# Design review: a minibinder against a DUF424 domain-containing protein from Candidatus Woesearchaeota

Target sequence: MKMIVKTHKTHDGRRVIAVCDSEILGKKFEDKGMQLDLSCSFYKGDEKTDEELLEELKRPGSVNIVGEKSIKFFVERGLIDKNSVIRIKNVPHAQCVLMG

Starting binder sequence: QWKRVQFSKEILEKVLRIPGRPHVSRRELDRIIAEIAKEAKKSGNKKAAKVIKQFILEYLALMQNQ

Predicted starting complex, target first:
Amino acid sequence: MKMIVKTHKTHDGRRVIAVCDSEILGKKFEDKGMQLDLSCSFYKGDEKTDEELLEELKRPGSVNIVGEKSIKFFVERGLIDKNSVIRIKNVPHAQCVLMG
Amino acid sequence: QWKRVQFSKEILEKVLRIPGRPHVSRRELDRIIAEIAKEAKKSGNKKAAKVIKQFILEYLALMQNQ
């Protein structure tokens, strides 16, 4: 499994980092009025190693995470709390602001 | 000093239910974001609520405008 990472920068210099599993990129999941749309360019990034992603995460910013392997990466490293992960069609998702 | 602020399940569910463009008015979007900020404030940290609101606005701008 590979993680696809896209770092966005806002006009005021804040960072928003999209992270998803490579095998779900381009798919759309809908359930109970909720929509998780990985066909959006927001998620269209580059394959990154664990080390490359950890380097990106050293700077403050928000992370938007989709997929079992990507969520596991963040939970195992204590970056997100597993109790605040939701699932849409059994696809896990979380968002977190990392402050440094 | 904050190390992280994680969005609760309730906040994520509200964000994922925001109607896709072009069907949500700016006024409705502002109301929904205010509700999300109130929910974040229940964590007992007013600074976290402001931070969450700001990043939700940035996330939605990126999703809608490319």

All structures here are computed, and the direction of each binding change was likewise predicted, with no measurement to confirm it.

## L12->Q

The first candidate changed one residue in the binder's first helix, L12->Q, and came out ahead of the starting design in the prediction. L12 had rested on the target's I86, A94 and Q95. Q12 kept its contact with A94, and its side chain hydrogen-bonded to the backbone of S84 and Q95. A likely reason is that a polar side chain can satisfy backbone groups that leucine cannot. Q12 was carried forward in the new current lead.

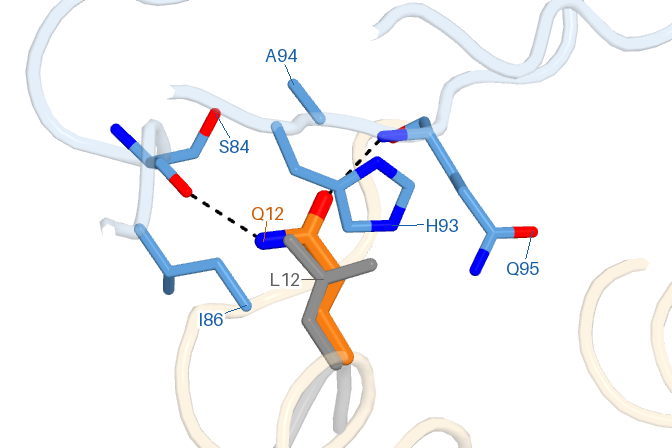
L12->Q beside target residues S84, I86, H93, A94 and Q95, with the old side chain in gray, the new one in orange and the target's residues in blue. Only one of the repeated predictions is pictured each time, with dashes for its possible hydrogen bonds; a bond that most other predictions lack is treated as absent in the text.

## Q6->I + K9->L + N65->Y

This candidate combined substitutions in the first strand, the first helix and the C-terminal loop. It fell far behind the current lead in the prediction, and the lead stayed as it was. In the lead, Q6 hydrogen-bonded through its side chain to the backbone of the target's D81 and Q95, K9 lay against S84 and I86, and N65 had no lasting contact. The model could not place the altered binder reliably, so its new contacts cannot be read. Isoleucine cannot replace the side-chain hydrogen bonds of Q6, which may have contributed, but the three changes were not separated.

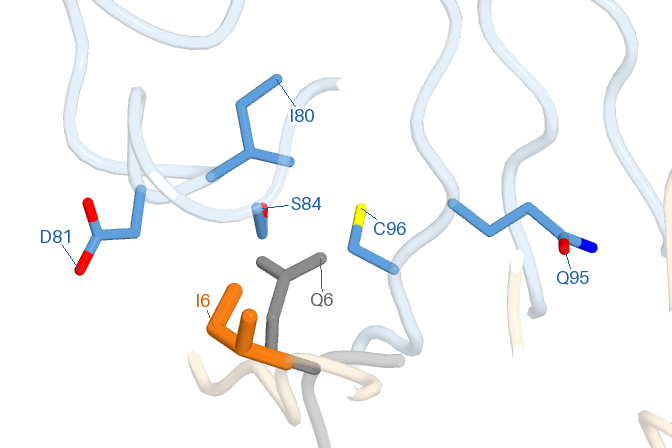
Q6->I beside target residues I80, D81, S84, Q95 and C96.

## F7->M

F7 sits in the loop between the binder's first strand and first helix. Tested alone, F7->M underperformed the current lead in silico and was dropped. The backbone hydrogen bond between position 7 and the target's Q95 survived. The side chain, however, had touched Q95, C96 and V97, and methionine kept only Q95. Nearby, the binder's F55 exchanged its contact with R14 for one with Q95. The loss probably reflects the missing aromatic ring, whose broad face methionine does not reproduce.

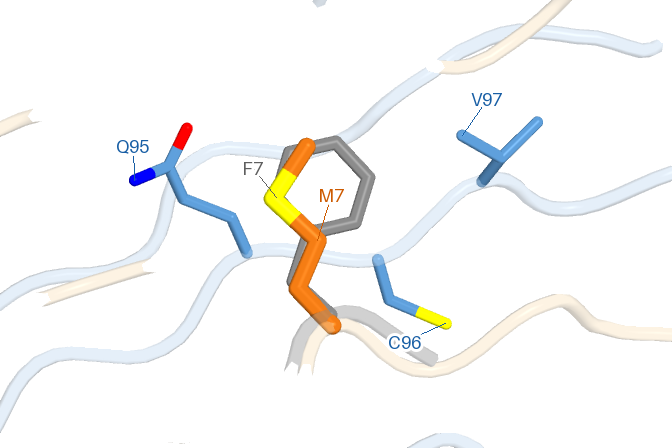
F7->M beside target residues Q95, C96 and V97.

## R4->F + Q6->P + Q66->T

Two of these substitutions fell in the first strand and one at the C-terminal end. Together they were predicted to impair binding, so none was kept. R4 had hydrogen-bonded to the backbone of the target's G78 while lying against L79, I80, D81 and C96. F4 turned instead to L57, F74, L79, C96 and L98. P6 lost both side-chain hydrogen bonds of Q6 and touched only S84, while T66 met C40. The binder's W2 also moved, from L79 toward R59, P60 and M99. The new greasy contacts may not have repaid the lost hydrogen bonds, though no single change can be blamed.

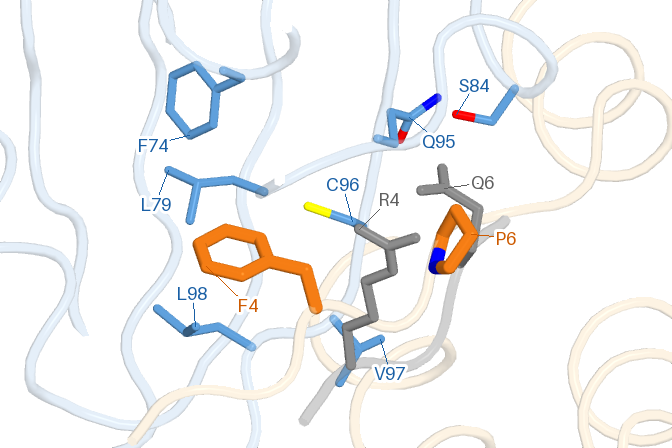
R4->F and Q6->P beside target residues F74, L79, S84, Q95, C96, V97 and L98.

## W2->M + K3->V + F55->G

Next came two changes at the binder's N-terminal end and one in its third helix. This candidate outperformed the current lead in silico, and all three substitutions were carried forward. W2 had touched the target's L57, K58, L79 and G100; M2 settled against K58, R59, P60, L98 and M99. V3 kept the strand's backbone hydrogen bond with M99 but lost the side-chain contact of K3. G55 gave up the contacts of F55 with R14, S62 and V97. Flexible methionine may suit the mixed surface around position 2. The contacts do not explain why losing F55 was tolerated, and the trio was never split.

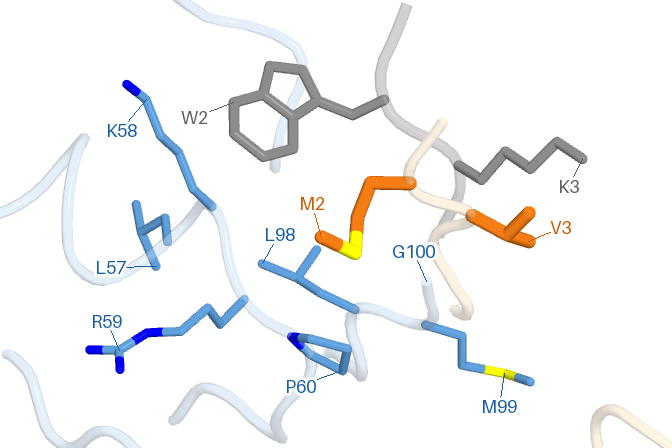
W2->M and K3->V, with the old binder laid onto the new pose, beside target residues L57, K58, R59, P60, L98, M99 and G100.

## V3->K + K9->R + V51->I

This candidate restored lysine at position 3 and altered one residue in each of the first and third helices. Predicted binding was reduced, and the lead was unchanged. K3 regained its contact with the target's M99. R9 still met S84 and I86, and added a side-chain hydrogen bond to the backbone of V85. I51 reached R14, G61 and S62 as well as the V97 and M99 already touched by V51. Elsewhere, the binder's R4 lost C96 and L98. Most of the visible contacts grew, so they do not explain the result.

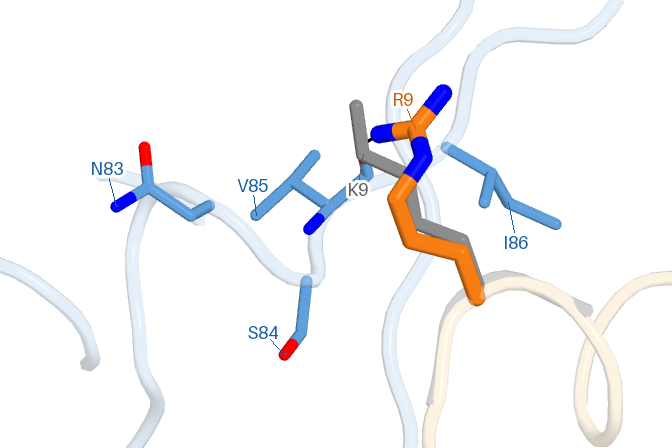
K9->R beside target residues N83, S84, V85 and I86.

## M2->Y + Q6->S + V15->Q

These substitutions affected the N-terminal loop, the first strand and the first helix. The candidate came out far behind in the prediction, and the lead stood. Y2 kept only L98 of the target patch that M2 had covered. S6 retained a side-chain hydrogen bond to the backbone of D81 but lost the one to Q95. Q15 gained a hydrogen bond with the target's Q95, where V15 had made almost no contact. The binder's R4 also lost its hydrogen bond to the backbone of L79. Serine's shorter side chain may explain the lost reach at position 6; the separate effects remain unknown.

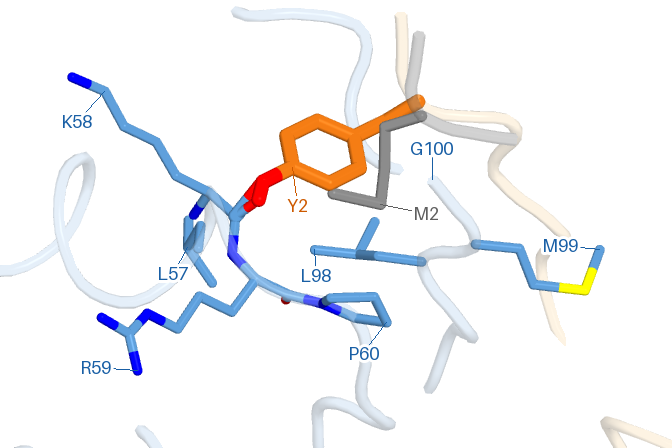
M2->Y beside target residues L57, K58, R59, P60, L98, M99 and G100.

## F7->K + Q12->K + R17->N

All three substitutions fell in or just before the first helix. They were predicted to impair binding by a large margin, and were discarded. In the lead, F7 covered the target's Q95, C96 and V97, Q12 hydrogen-bonded to the backbone of S84 and Q95, and R17 did the same to the backbone of K32 while resting on M34. No dependable arrangement emerged for the changed binder. Replacing aromatic F7 with a charged lysine is a plausible source of trouble, but the other two changes may have mattered as much.

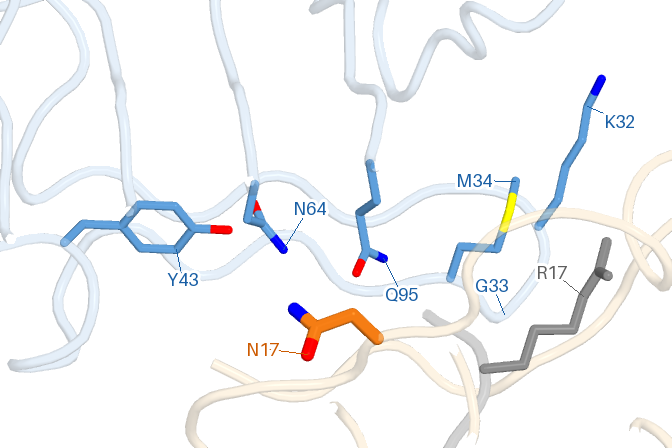
R17->N, with the variant laid onto the earlier design's pose, beside target residues K32, G33, M34, Y43, N64 and Q95.

## R4->A + Q12->L + R17->I

Here one strand residue and two helix residues lost their polar side chains. The candidate underperformed the lead in silico by a wide margin. R4 had formed a salt bridge with the target's D81 and a hydrogen bond to the backbone of L79; A4 merely touched L79 and C96. L12 met I86, H93 and Q95 without the hydrogen bonds of Q12. I17 kept M34 but not the hydrogen bond to the backbone of K32. The binder's Q6 lost its hydrogen bond to Q95 as well. The shared loss of polar bonding is a reasonable explanation, though it cannot be assigned to one position.

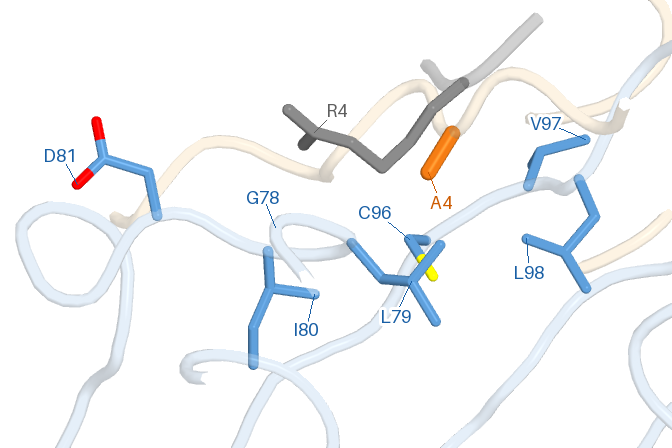
R4->A beside target residues G78, L79, I80, D81, C96, V97 and L98.

## V51->E

V51 lies in the third helix, against the target's V97 and M99. As a lone substitution, V51->E came out behind the lead in the prediction and was not kept. E51 held both contacts and added a salt bridge with the target's R14, while the binder's V5 and K47 also reached M99. The new salt bridge evidently did not compensate in the model. A longer, charged side chain may fit less well beside V97 and M99 than compact valine.

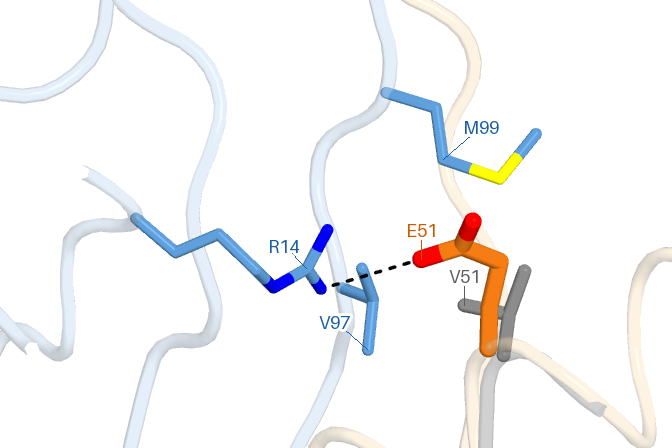
V51->E beside target residues R14, V97 and M99.

## V5->L + R17->L + G20->N

This candidate changed one residue in the first strand and two in the first helix. Predicted binding was greatly reduced, leaving the lead in place. V5 had paired through its backbone with the target's V97, R17 had hydrogen-bonded to the backbone of K32, and G20 had no steady contact. The predicted complex was too uncertain to show what replaced them. Leucine cannot make the side-chain hydrogen bond of R17, which may be part of the cause, but the contributions were not isolated.

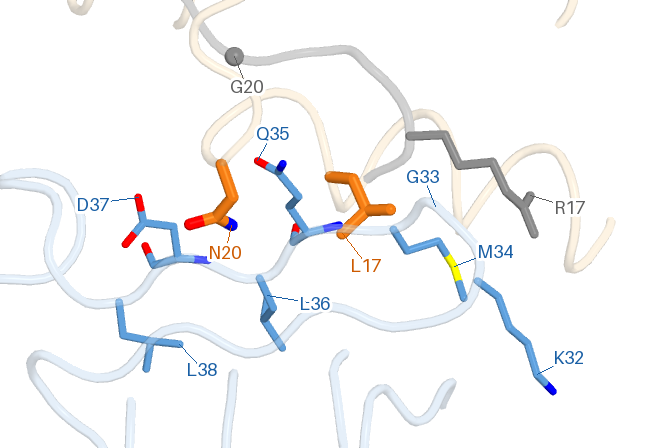
R17->L and G20->N, with the variant laid onto the earlier design's pose, beside target residues K32, G33, M34, Q35, L36, D37 and L38.

## V51->M

Position 51 was then tested alone again, as methionine. V51->M was predicted to impair binding, and valine stayed. M51 kept the target's V97 and M99 and added P60 and G61. Around it, however, the binder's E58 lost its salt bridge with R14, and K50 came close to that same positive charge. These electrostatic changes may account for the weaker prediction, with the larger side chain perhaps disturbing its surroundings.

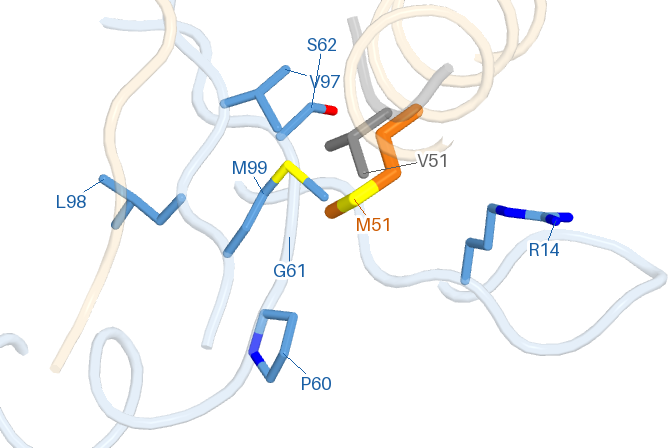
V51->M, with the old binder laid onto the new pose, beside target residues R14, P60, G61, S62, V97, L98 and M99.

## K9->R + Q12->V + R17->A

Three residues of the first helix changed together. The outcome was far behind the lead in the prediction, and the lead was retained. K9 had rested on the target's S84 and I86, Q12 had bonded to the backbone of S84 and Q95, and R17 to that of K32. Once more, the model offered no trustworthy placement to compare. Valine and alanine cannot form those side-chain hydrogen bonds, a possible reason for the drop, but the role of each substitution is unresolved.

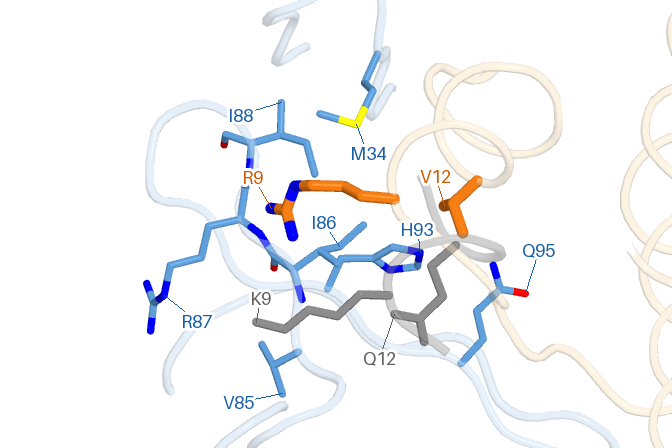
Q12->V and K9->R, with the variant laid onto the earlier design's pose, beside target residues M34, V85, I86, R87, I88, H93 and Q95.

## G20->A + A48->Y + E58->D

This candidate altered one residue in the first helix and two in the third. It was predicted to improve binding, and all three substitutions joined the lead. A20, like G20, made no steady contact. Y48 gained the target's M99, which A48 had not touched. D58 preserved the salt bridge with R14 and the contact with T10, while giving up V16. Keeping the negative charge opposite R14 probably helped position 58 tolerate a shorter side chain. Which change produced the gain is unknown.

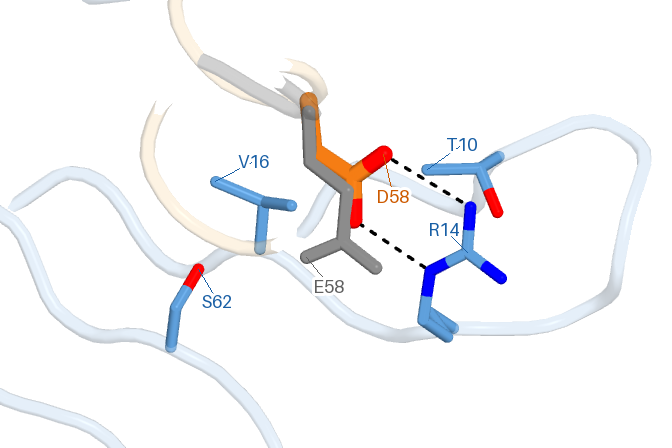
E58->D beside target residues T10, R14, V16 and S62.

## P19->L + I52->V + L57->W

One first-helix residue and two third-helix residues changed next. The candidate outperformed the lead in silico, and its three substitutions were carried forward. L19 only grazed the target's Q35, and neither V52 nor W57 made a steady contact. Elsewhere, the binder's A20 reached M34, and Y59 gained a hydrogen bond with Y43 and a contact with Q95. Against that, R17 lost its hydrogen bond to the backbone of K32, and Y48 lost M99. The direct contacts do not explain the gain. Leucine suits a helix better than proline, so a steadier binder is one possibility.

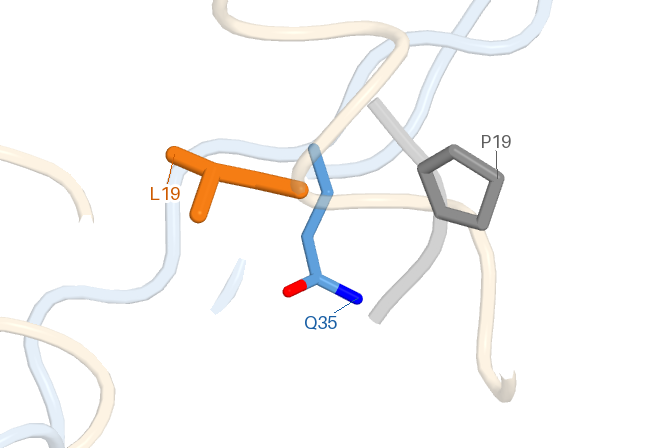
P19->L, with the old binder laid onto the new pose, beside target residue Q35.

## Q6->H + A20->N + Y59->Q

These substitutions touched the first strand, the first helix and the third helix. Predicted binding was reduced by a large margin, and none was adopted. H6 still met the target's D81 and S84 but lost the side-chain hydrogen bonds of Q6 to the backbone of D81 and Q95. N20 exchanged M34 and Q35 for D37. Q59 kept F42 and hydrogen-bonded with N64 and Q95, but lost the bond with Y43. R17 regained its bond to the backbone of K32, without rescuing the candidate. The lost bonding at position 6 may have weighed heavily, though the trio leaves this open.

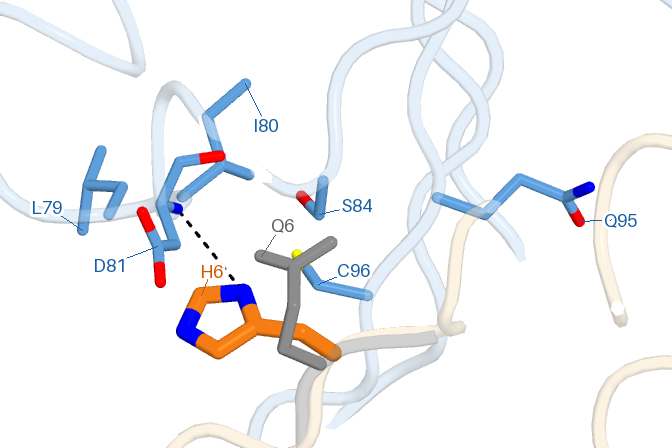
Q6->H beside target residues L79, I80, D81, S84, Q95 and C96.

## The overall best design

The best design was the lead completed by P19->L + I52->V + L57->W. It also carried L12->Q, W2->M, K3->V, F55->G, G20->A, A48->Y and E58->D, and its predicted binding was far better than that of the starting design.

Final binder sequence: QMVRVQFSKEIQEKVLRILARPHVSRRELDRIIAEIAKEAKKSGNKKYAKVVKQGIWDYLALMQNQ

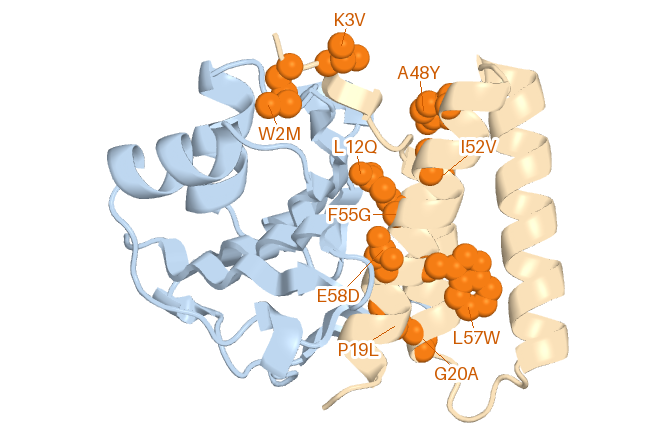
The whole final complex, with the target in pale blue, the binder in pale orange and the side chains that differ from the start as orange spheres.

## What this target wants from a binder

The predictions favor a first strand that pairs through its backbone with the target's M99 and V97, carrying polar side chains that reach nearby backbone groups. Glutamine at position 6 is the safest choice: isoleucine, proline, serine and histidine all appeared in losing candidates, though always with other changes. Arginine at position 4 has similar, equally confounded support, with a positive charge suited to D81.

At position 7, keep the aromatic ring over Q95 and V97; methionine alone was predicted to be worse. At position 12, glutamine alone beat leucine, and later combinations with leucine, lysine or valine all lost. Lysine at position 9 is a cautious default. Arginine at position 17 is less certain: every replacement lost in company, yet the best design did without its hydrogen bond to K32.

In the third helix, compact valine at position 51 suits V97 and M99. Glutamate and methionine each lost alone, so extra reach or a new salt bridge there is no guarantee. Position 58 favors a negative charge facing R14, and tyrosine at 59 offers an aromatic face to F42 and a hydrogen bond to Y43.

Methionine at position 2, glycine at 55 and the later helix changes arrived in winning groups, so their individual value remains unproven. Above all, avoid trading polar side chains that bond to the target's backbone for greasy ones, and do not judge a substitution by added contacts alone.